# Sequence changes in a minibinder against a cullin N-terminal domain-containing protein

The target was a cullin N-terminal domain-containing protein from Paniceae.

Target sequence: MVLHRKGEELYSVMETAMVSEVQSLCRPLNDTAPEEDDALFLQELLAKWNRHTRAVKMTRDILLYMDRTYVPTNRKTSIHELGLRLWLDNMVHSNKVRPRLIEAVKRQRRGEDELVDGVNKMLTEVGAEVVDFPCLLFRDGAGKLHVACSWT

Starting minibinder sequence: MSEEEKKEEKIEKLADKLFKKLKGRSPKAIAKFINMILQNPDEELFELAKVLIKKVLEELSKQ

Predicted structure:
């Protein structure tokens, strides 16, 4: 079957396309929300997260055979896990998003926290680590990830 | 124009035509169609599938 001989090529095409998808979601994000509108920024970020998870699901459906055969056989990252990693690396850790996300969350913690809860759920799902977000994230005694309170 | 460049142009034109027909269909139908192409050992259909996958993912990211 063609997929057994071309799995590496197909996986590379998929990975490239997924990176491009995240970058296209990232590019307009700072342009959509004025600098002082933290709530709109966080709302748009979470809306784009929902689009990303839908795109990953579609990608899994299209490439189901590859994800079930080539991927585990060759010890590749699954499409689901790749989607989470690419979001973390190319959206959350991006130079344009990371500092604004941190500041927006800090300022929102002084007000209503519904958007902060959404951000916490997103960061938990993508596997964000406390070490990567010092003074923003902590784990409680049960291991649950939380957005920490601002100290000034 | 090389023989490979003519082949790639033909595939791109066919992919554009097929993508326009796929855009109005459900995600499940799109996935079924592309999976059907990928099961075919034909090299030209494999190249077509790669281009279609890129177009579908690009469409999903548009605002």
């Amino acid at each position: 079957m063609v997929l057994h001989r071309k799995g590496e090529e197909l996986y590379s095409v998929m990975e490239t396309a997924m990176v491009s998808e995240v970058q296209s979601l990232c590019r307009p994000l700072n342009d959509t929300a004025p600098e002082e509108d933290d709530a709109l920024f966080l709302q748009e970020l979470l809306a784009k997260w929902n689009r990303h998870t839908r795109a990953v699901k579609m990608t899994r459906d299209i490439l189901l055979y590859m994800d079930r055969t080539y991927v585990p056989t060759n010890r590749k990252t699954s499409i689901h896990e790749l989607g989470l990693r690419l979001w973390l690396d190319n959206m959350v850790h991006s130079n344009k998003v990371r500092p604004r996300l941190i500041e927006a969350v800090k300022r929102q913690r002084r007000g209503e926290d519904e958007l902060v809860d959404g951000v916490n759920k997103m960061l938990t799902e993508v596997g964000a680590e406390v070490v990567d977000f010092p003074c923003l994230l902590f784990r409680d005694g049960a291991g649950k990830l939380h957005v920490a309170c601002s100290w000034t | 124009m090389s023989e490979e460049e003519k082949k790639e142009e033909k595939i791109e034109k066919l992919a554009d035509k097929l993508f326009k027909k796929l855009k109005g269909r459900s995600p499940k139908a799109i996935a079924k169609f592309i999976n059907m192409i990928l099961q075919n050992p034909d090299e030209e259909l494999f190249e077509l599938a790669k281009v279609l996958i890129k177009k579908v993912l690009e469409e999903l990211s548009k605002q």

All structures and outcomes described here were computed rather than measured, and real binding may differ.

## F46K

The F46K variant was predicted to lose binding strength against its parent, the starting design. Phe46, in binder helix 3, had packed against target Lys6, Glu9 and Leu10. With lysine there, no reliable binding arrangement emerged, suggesting that the ring helped to seat the helix.

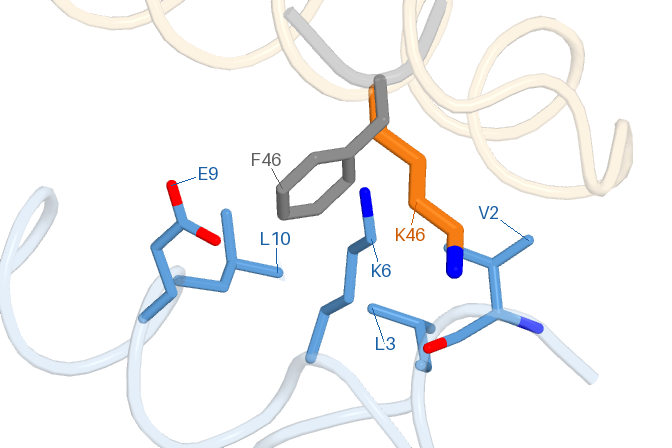
F46K laid onto the parent's pose, with the old side chain gray, the new one orange and target residues, including Lys6, Glu9 and Leu10, blue. These views use one predicted model apiece and draw its polar contacts as dashes; the text counts only contacts that most of the models share.

## L57T

After L57T, the binder was expected to bind more loosely. Leu57, farther along binder helix 3, had rested on target Ala17, and the variant could not be placed with confidence. The shorter, more polar threonine probably covered this nonpolar spot less well.

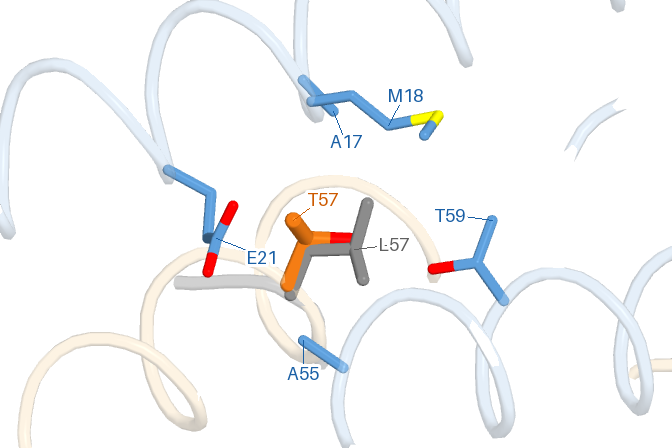
L57T near target Ala17, Met18, Ala55 and Thr59.

## S61F

In predicted binding, the S61F variant was greatly improved. Ser61, near the end of binder helix 3, had touched only target Glu21, whereas phenylalanine also reached Ala17, Met18 and Ala55. The ring probably filled a largely hydrophobic space between target helices that serine had left open.

Elsewhere, binder Asn35, Ile53 and Val56 gained contacts with target Tyr65, Leu63 and Ile62, respectively, while binder Lys54 and Leu60 lost their packing on target Val13 and Ala55. This variant became the parent.

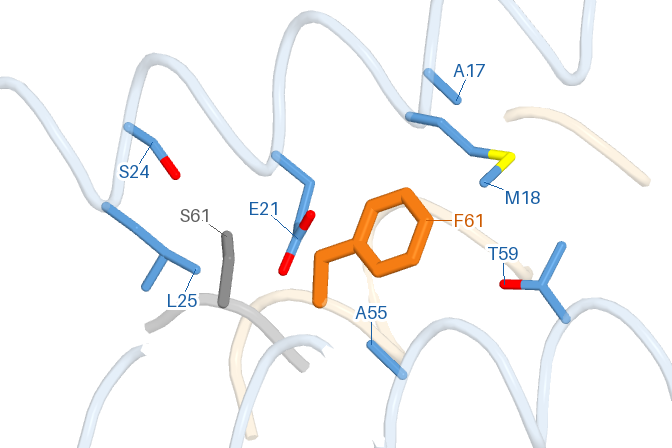
S61F among target Ala17, Met18, Glu21 and Ala55.

## A31Y

Here A31Y lowered predicted binding. Ala31, in binder helix 2, had lain against target Ile62. Tyrosine kept that contact and added target Leu64, but binder Asn35 lost target Tyr65. The bulky ring may have disturbed the close approach of helix 2.

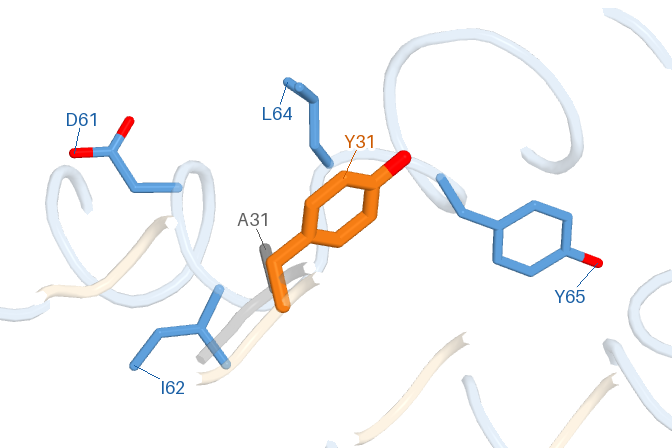
A31Y beside target Asp61, Ile62, Leu64 and Tyr65.

## F46K

Once F46K was introduced into the S61F parent, the modelled interaction weakened sharply. Binder Phe46 had covered target Lys6, Glu9 and Leu10, while lysine found no lasting partner. The ring at binder position 61 evidently could not compensate for losing this one.

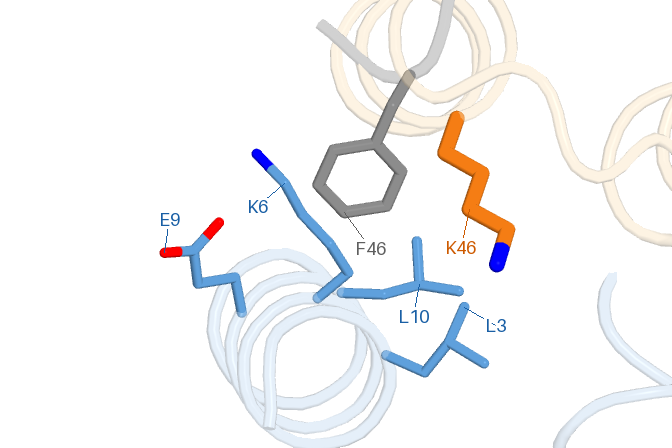
F46K with target Leu3, Lys6, Glu9 and Leu10.

## A31Y and P41G

Predicted binding after A31Y and P41G was worse than that of the parent. Binder Tyr31 again reached target Leu64 as well as Ile62, and binder Asn35 again lost target Tyr65. In a binder loop, Pro41 had made no consistent contact, and glycine only grazed target Val2. The result resembled that of A31Y alone.

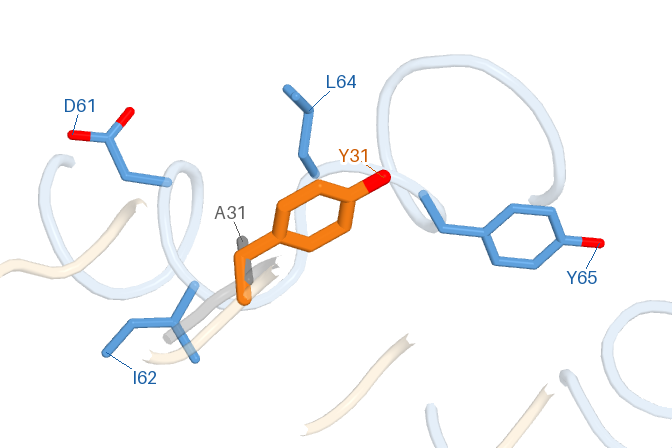
A31Y in the double variant, near target Ile62, Leu64 and Tyr65.

## A31V and I53L

The variant carrying A31V and I53L lost computed binding strength against the parent. Binder Val31 still met target Ile62, and in helix 3, Leu53 kept target Leu63 and added Val13. Binder Asn35 and Val56, however, lost target Tyr65 and Ile62. Even these conservative changes may have altered the fit, although their effects could not be separated.

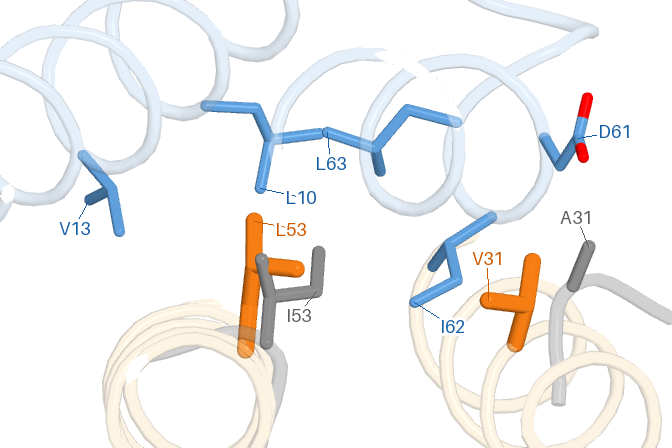
I53L and A31V with target Val13, Ile62 and Leu63.

## F46Y and K62N

After F46Y and K62N, the binder was predicted to bind far more loosely, and its placement was uncertain. Binder Phe46 had packed against target Lys6, Glu9 and Leu10, whereas Lys62, at the end of helix 3, had only brushed target Arg51. A poorly accommodated tyrosine hydroxyl was one possible cause, but neither change was tested alone.

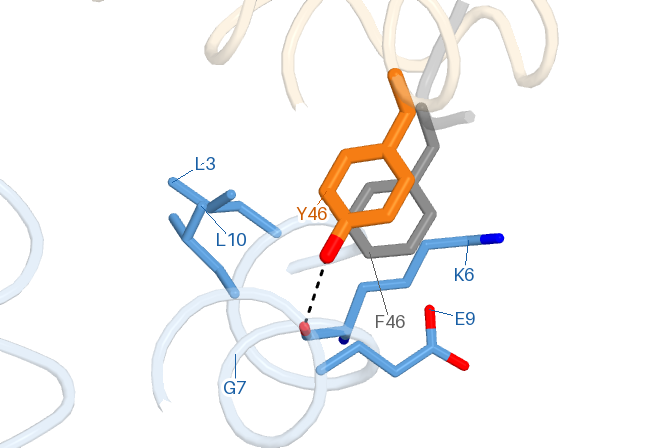
F46Y near target Lys6, Gly7, Glu9 and Leu10.

## L38K and L57K

The variant with L38K and L57K was severely impaired in modelled binding and had no dependable pose. Leu38, in binder helix 2, had contacted target Leu10, and binder Leu57 had sat against target Met14, Ala17 and Thr59. Both changes put charge on mostly nonpolar surfaces, where shedding its water would probably be costly.

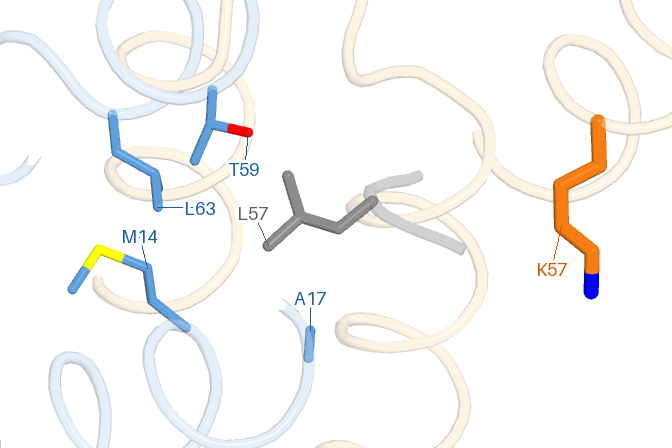
L57K laid onto the parent's pose, with target Met14, Ala17, Thr59 and Leu63.

## K50I and K54I

Together, K50I and K54I lowered predicted binding. In binder helix 3, Lys50 had formed a salt bridge with target Glu9 and packed on Val13, whereas Ile50 merely touched Glu9. Binder Ile54 packed against target Val13, which Lys54 had only skimmed.

Binder Pro27 and Ile34 gained packing on target Met58 and Ile62, and binder Asn35 gained a hydrogen bond to the backbone of target Asp61. Target Glu9 was no longer close to binder Glu47, a like charge, but also lost binder Phe46, and binder Val56 lost target Ile62. The losses, including the salt bridge, may have outweighed the gains.

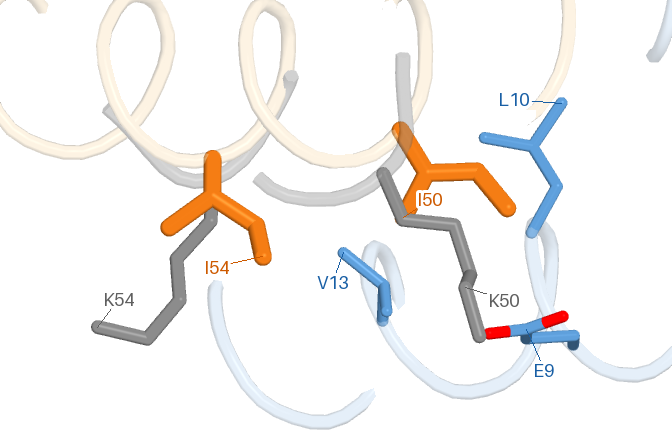
K50I and K54I beside target Glu9, Leu10 and Val13.

## L57N and F61W

Once L57N and F61W were introduced, the predicted interaction weakened greatly, leaving no well-defined complex. Binder Leu57 and Phe61 had jointly covered the patch around target Met14, Ala17, Met18 and Ala55. Asparagine may have been too polar for it, tryptophan too large, or both.

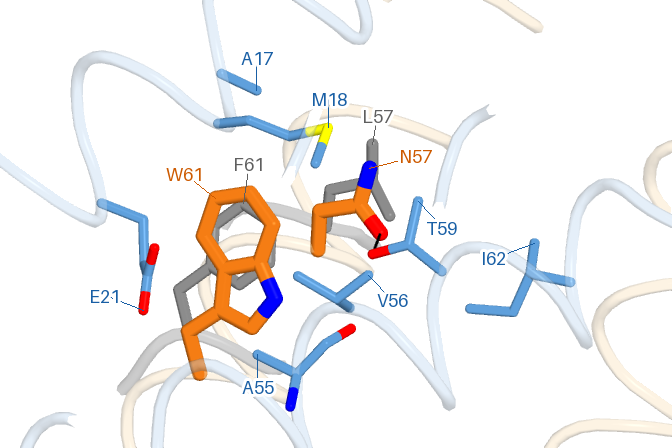
F61W and L57N near target Ala17, Met18, Glu21, Ala55 and Thr59.

## I34W and E43V

Computed binding after I34W and E43V was far worse than that of the parent. Ile34, in binder helix 2, had lightly touched target Ile62, and Glu43, in helix 3, had formed a salt bridge with target Arg5. The variant could not be positioned reliably, so crowding by tryptophan and loss of the charge pair both remained possible causes.

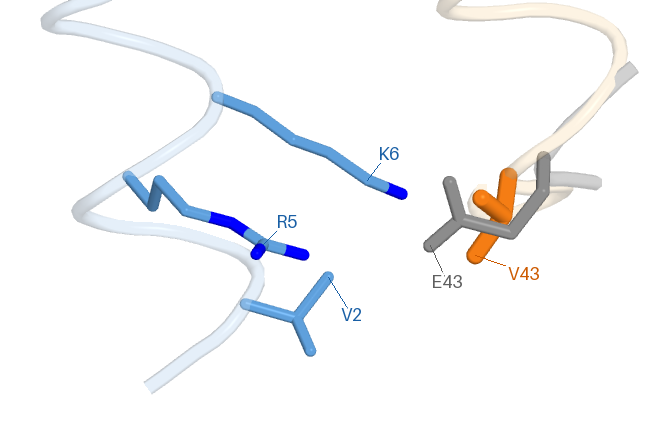
E43V with target Val2, Arg5 and Lys6.

## K50H and I53Y

The variant with K50H and I53Y lost much of the parent's predicted binding strength and lacked a trustworthy pose. Binder Lys50 had engaged target Glu9 and Val13, and binder Ile53 had met target Leu63. Histidine, shorter and mostly uncharged, probably paired poorly with glutamate, while tyrosine may have crowded the middle of the interface.

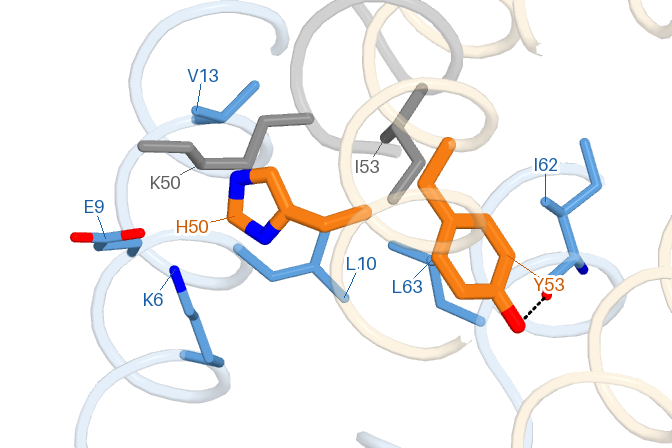
I53Y and K50H among target Glu9, Val13, Ile62 and Leu63.

## F46G and F61R

After F46G and F61R, the binder was expected to bind much more loosely, and no convincing complex was obtained. The changes removed the ring lying on target Lys6, Glu9 and Leu10 and the one lying on target Ala17, Met18, Glu21 and Ala55. Glycine may also have destabilized the helix, and arginine brought charge to a largely nonpolar site.

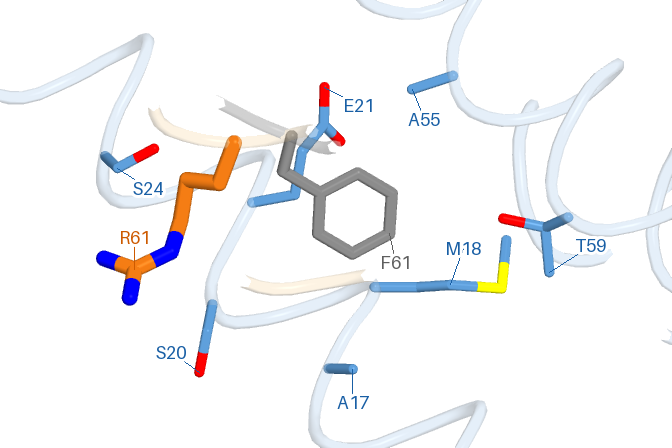
F61R near target Ala17, Met18, Glu21 and Ala55.

## Q39A and L60V

In predicted binding, the variant with Q39A and L60V was improved. In binder helix 3, Leu60 had touched only target Met58, whereas valine also met Ala55. Position 39, in binder helix 2, made no consistent target contact before or after. The compact valine may have fitted better, or alanine may have steadied its helix, but neither was isolated.

Binder Asn35 lost target Tyr65 here too, so that loss alone seemed unlikely to explain the earlier setbacks at position 31. This variant became the parent.

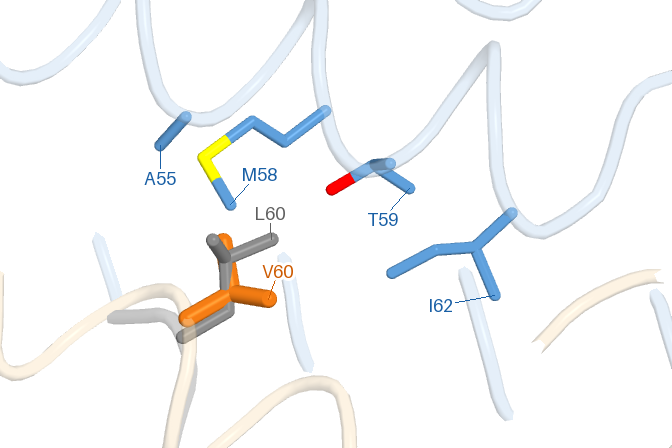
L60V beside target Ala55, Met58, Thr59 and Ile62.

## F46K

In the new parent, F46K greatly lowered predicted binding. Binder Lys46 kept contact with target Lys6 and formed a salt bridge with Glu9, but lacked phenylalanine's packing on Leu10. A charge pair was apparently no substitute for the ring's nonpolar surface.

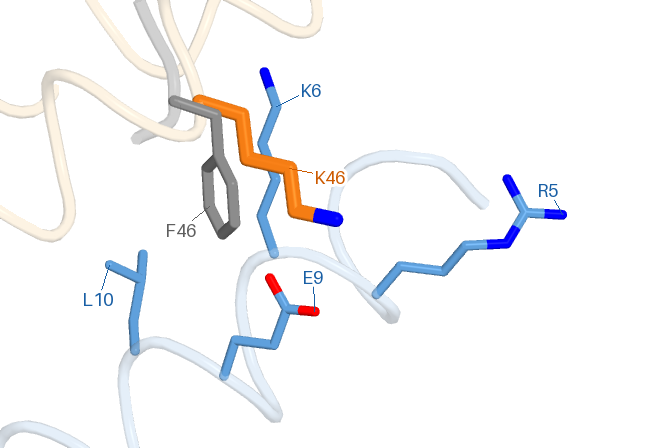
F46K with target Arg5, Lys6, Glu9 and Leu10.

## L57D

Once L57D was introduced, the modelled interaction weakened drastically, and the binder's position became uncertain. Binder Leu57 had packed against target Met14, Ala17 and Thr59, none of which could offset a negative charge. Like L57T, this single change suggested a need for a hydrophobic side chain.

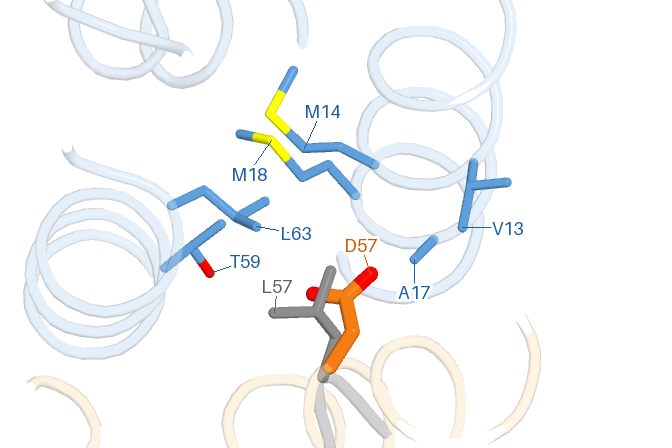
L57D laid onto the parent's pose, near target Met14, Ala17 and Thr59.

## I53L and L57F

Predicted binding after I53L and L57F was far worse than that of the parent. Binder position 53 still met target Leu63. Binder Phe57 retained target Met14, Ala17 and Thr59 and added Val13, Ile62 and Leu63. Binder Lys54 gained target Val13, while binder Val56 lost target Ile62. These contacts did not explain so large a drop, although the ring may have overfilled a site suited to leucine.

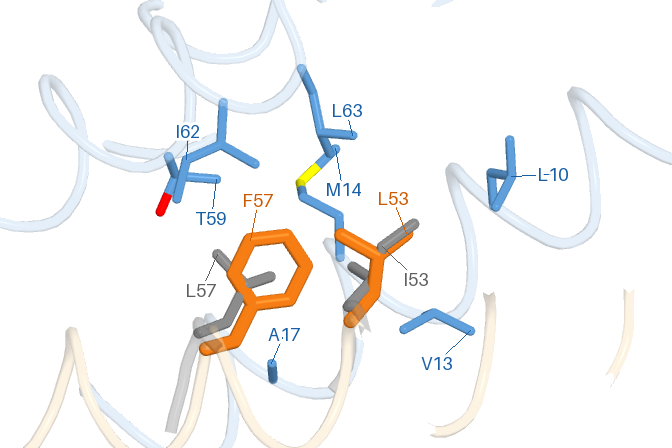
L57F and I53L among target Val13, Met14, Ala17, Thr59, Ile62 and Leu63.

## Final design and target preferences

The best design carried Q39A, L60V and S61F. It was predicted to bind far better than the starting design, through a confidently modelled interface.

Final sequence: MSEEEKKEEKIEKLADKLFKKLKGRSPKAIAKFINMILANPDEELFELAKVLIKKVLEEVFKQ

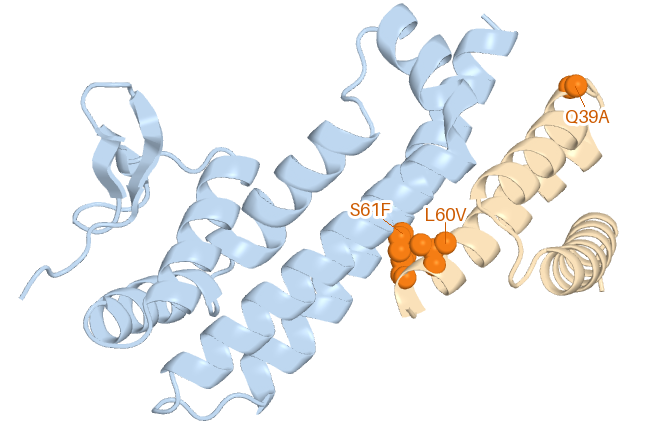
The final complex, with the target pale blue, the binder pale orange and the side chains changed by Q39A, L60V and S61F as orange spheres.

The predictions favored a closely fitted hydrophobic face along binder helix 3. The best-supported positions were Phe46 against target Lys6, Glu9 and Leu10, Leu57 against target Met14, Ala17 and Thr59, and Phe61 against target Ala17, Met18, Glu21 and Ala55.

Combined changes gave less direct support for binder Lys50 paired with target Glu9, Ile53 on target Leu63, and a compact Val60 on target Ala55 and Met58. Binder Val56, Ile30 and a small Ala31 surrounded target Ile62, while binder Leu38 helped to cover target Leu10.

The predictions disfavored lysine at binder position 46, polar or charged residues at 57, and tyrosine at 31. Larger aromatic residues at 34, 53, 57 or 61 also fared poorly, though only ever alongside another change. Extra contacts were not enough in themselves, and the size and polarity of each side chain appeared to matter more.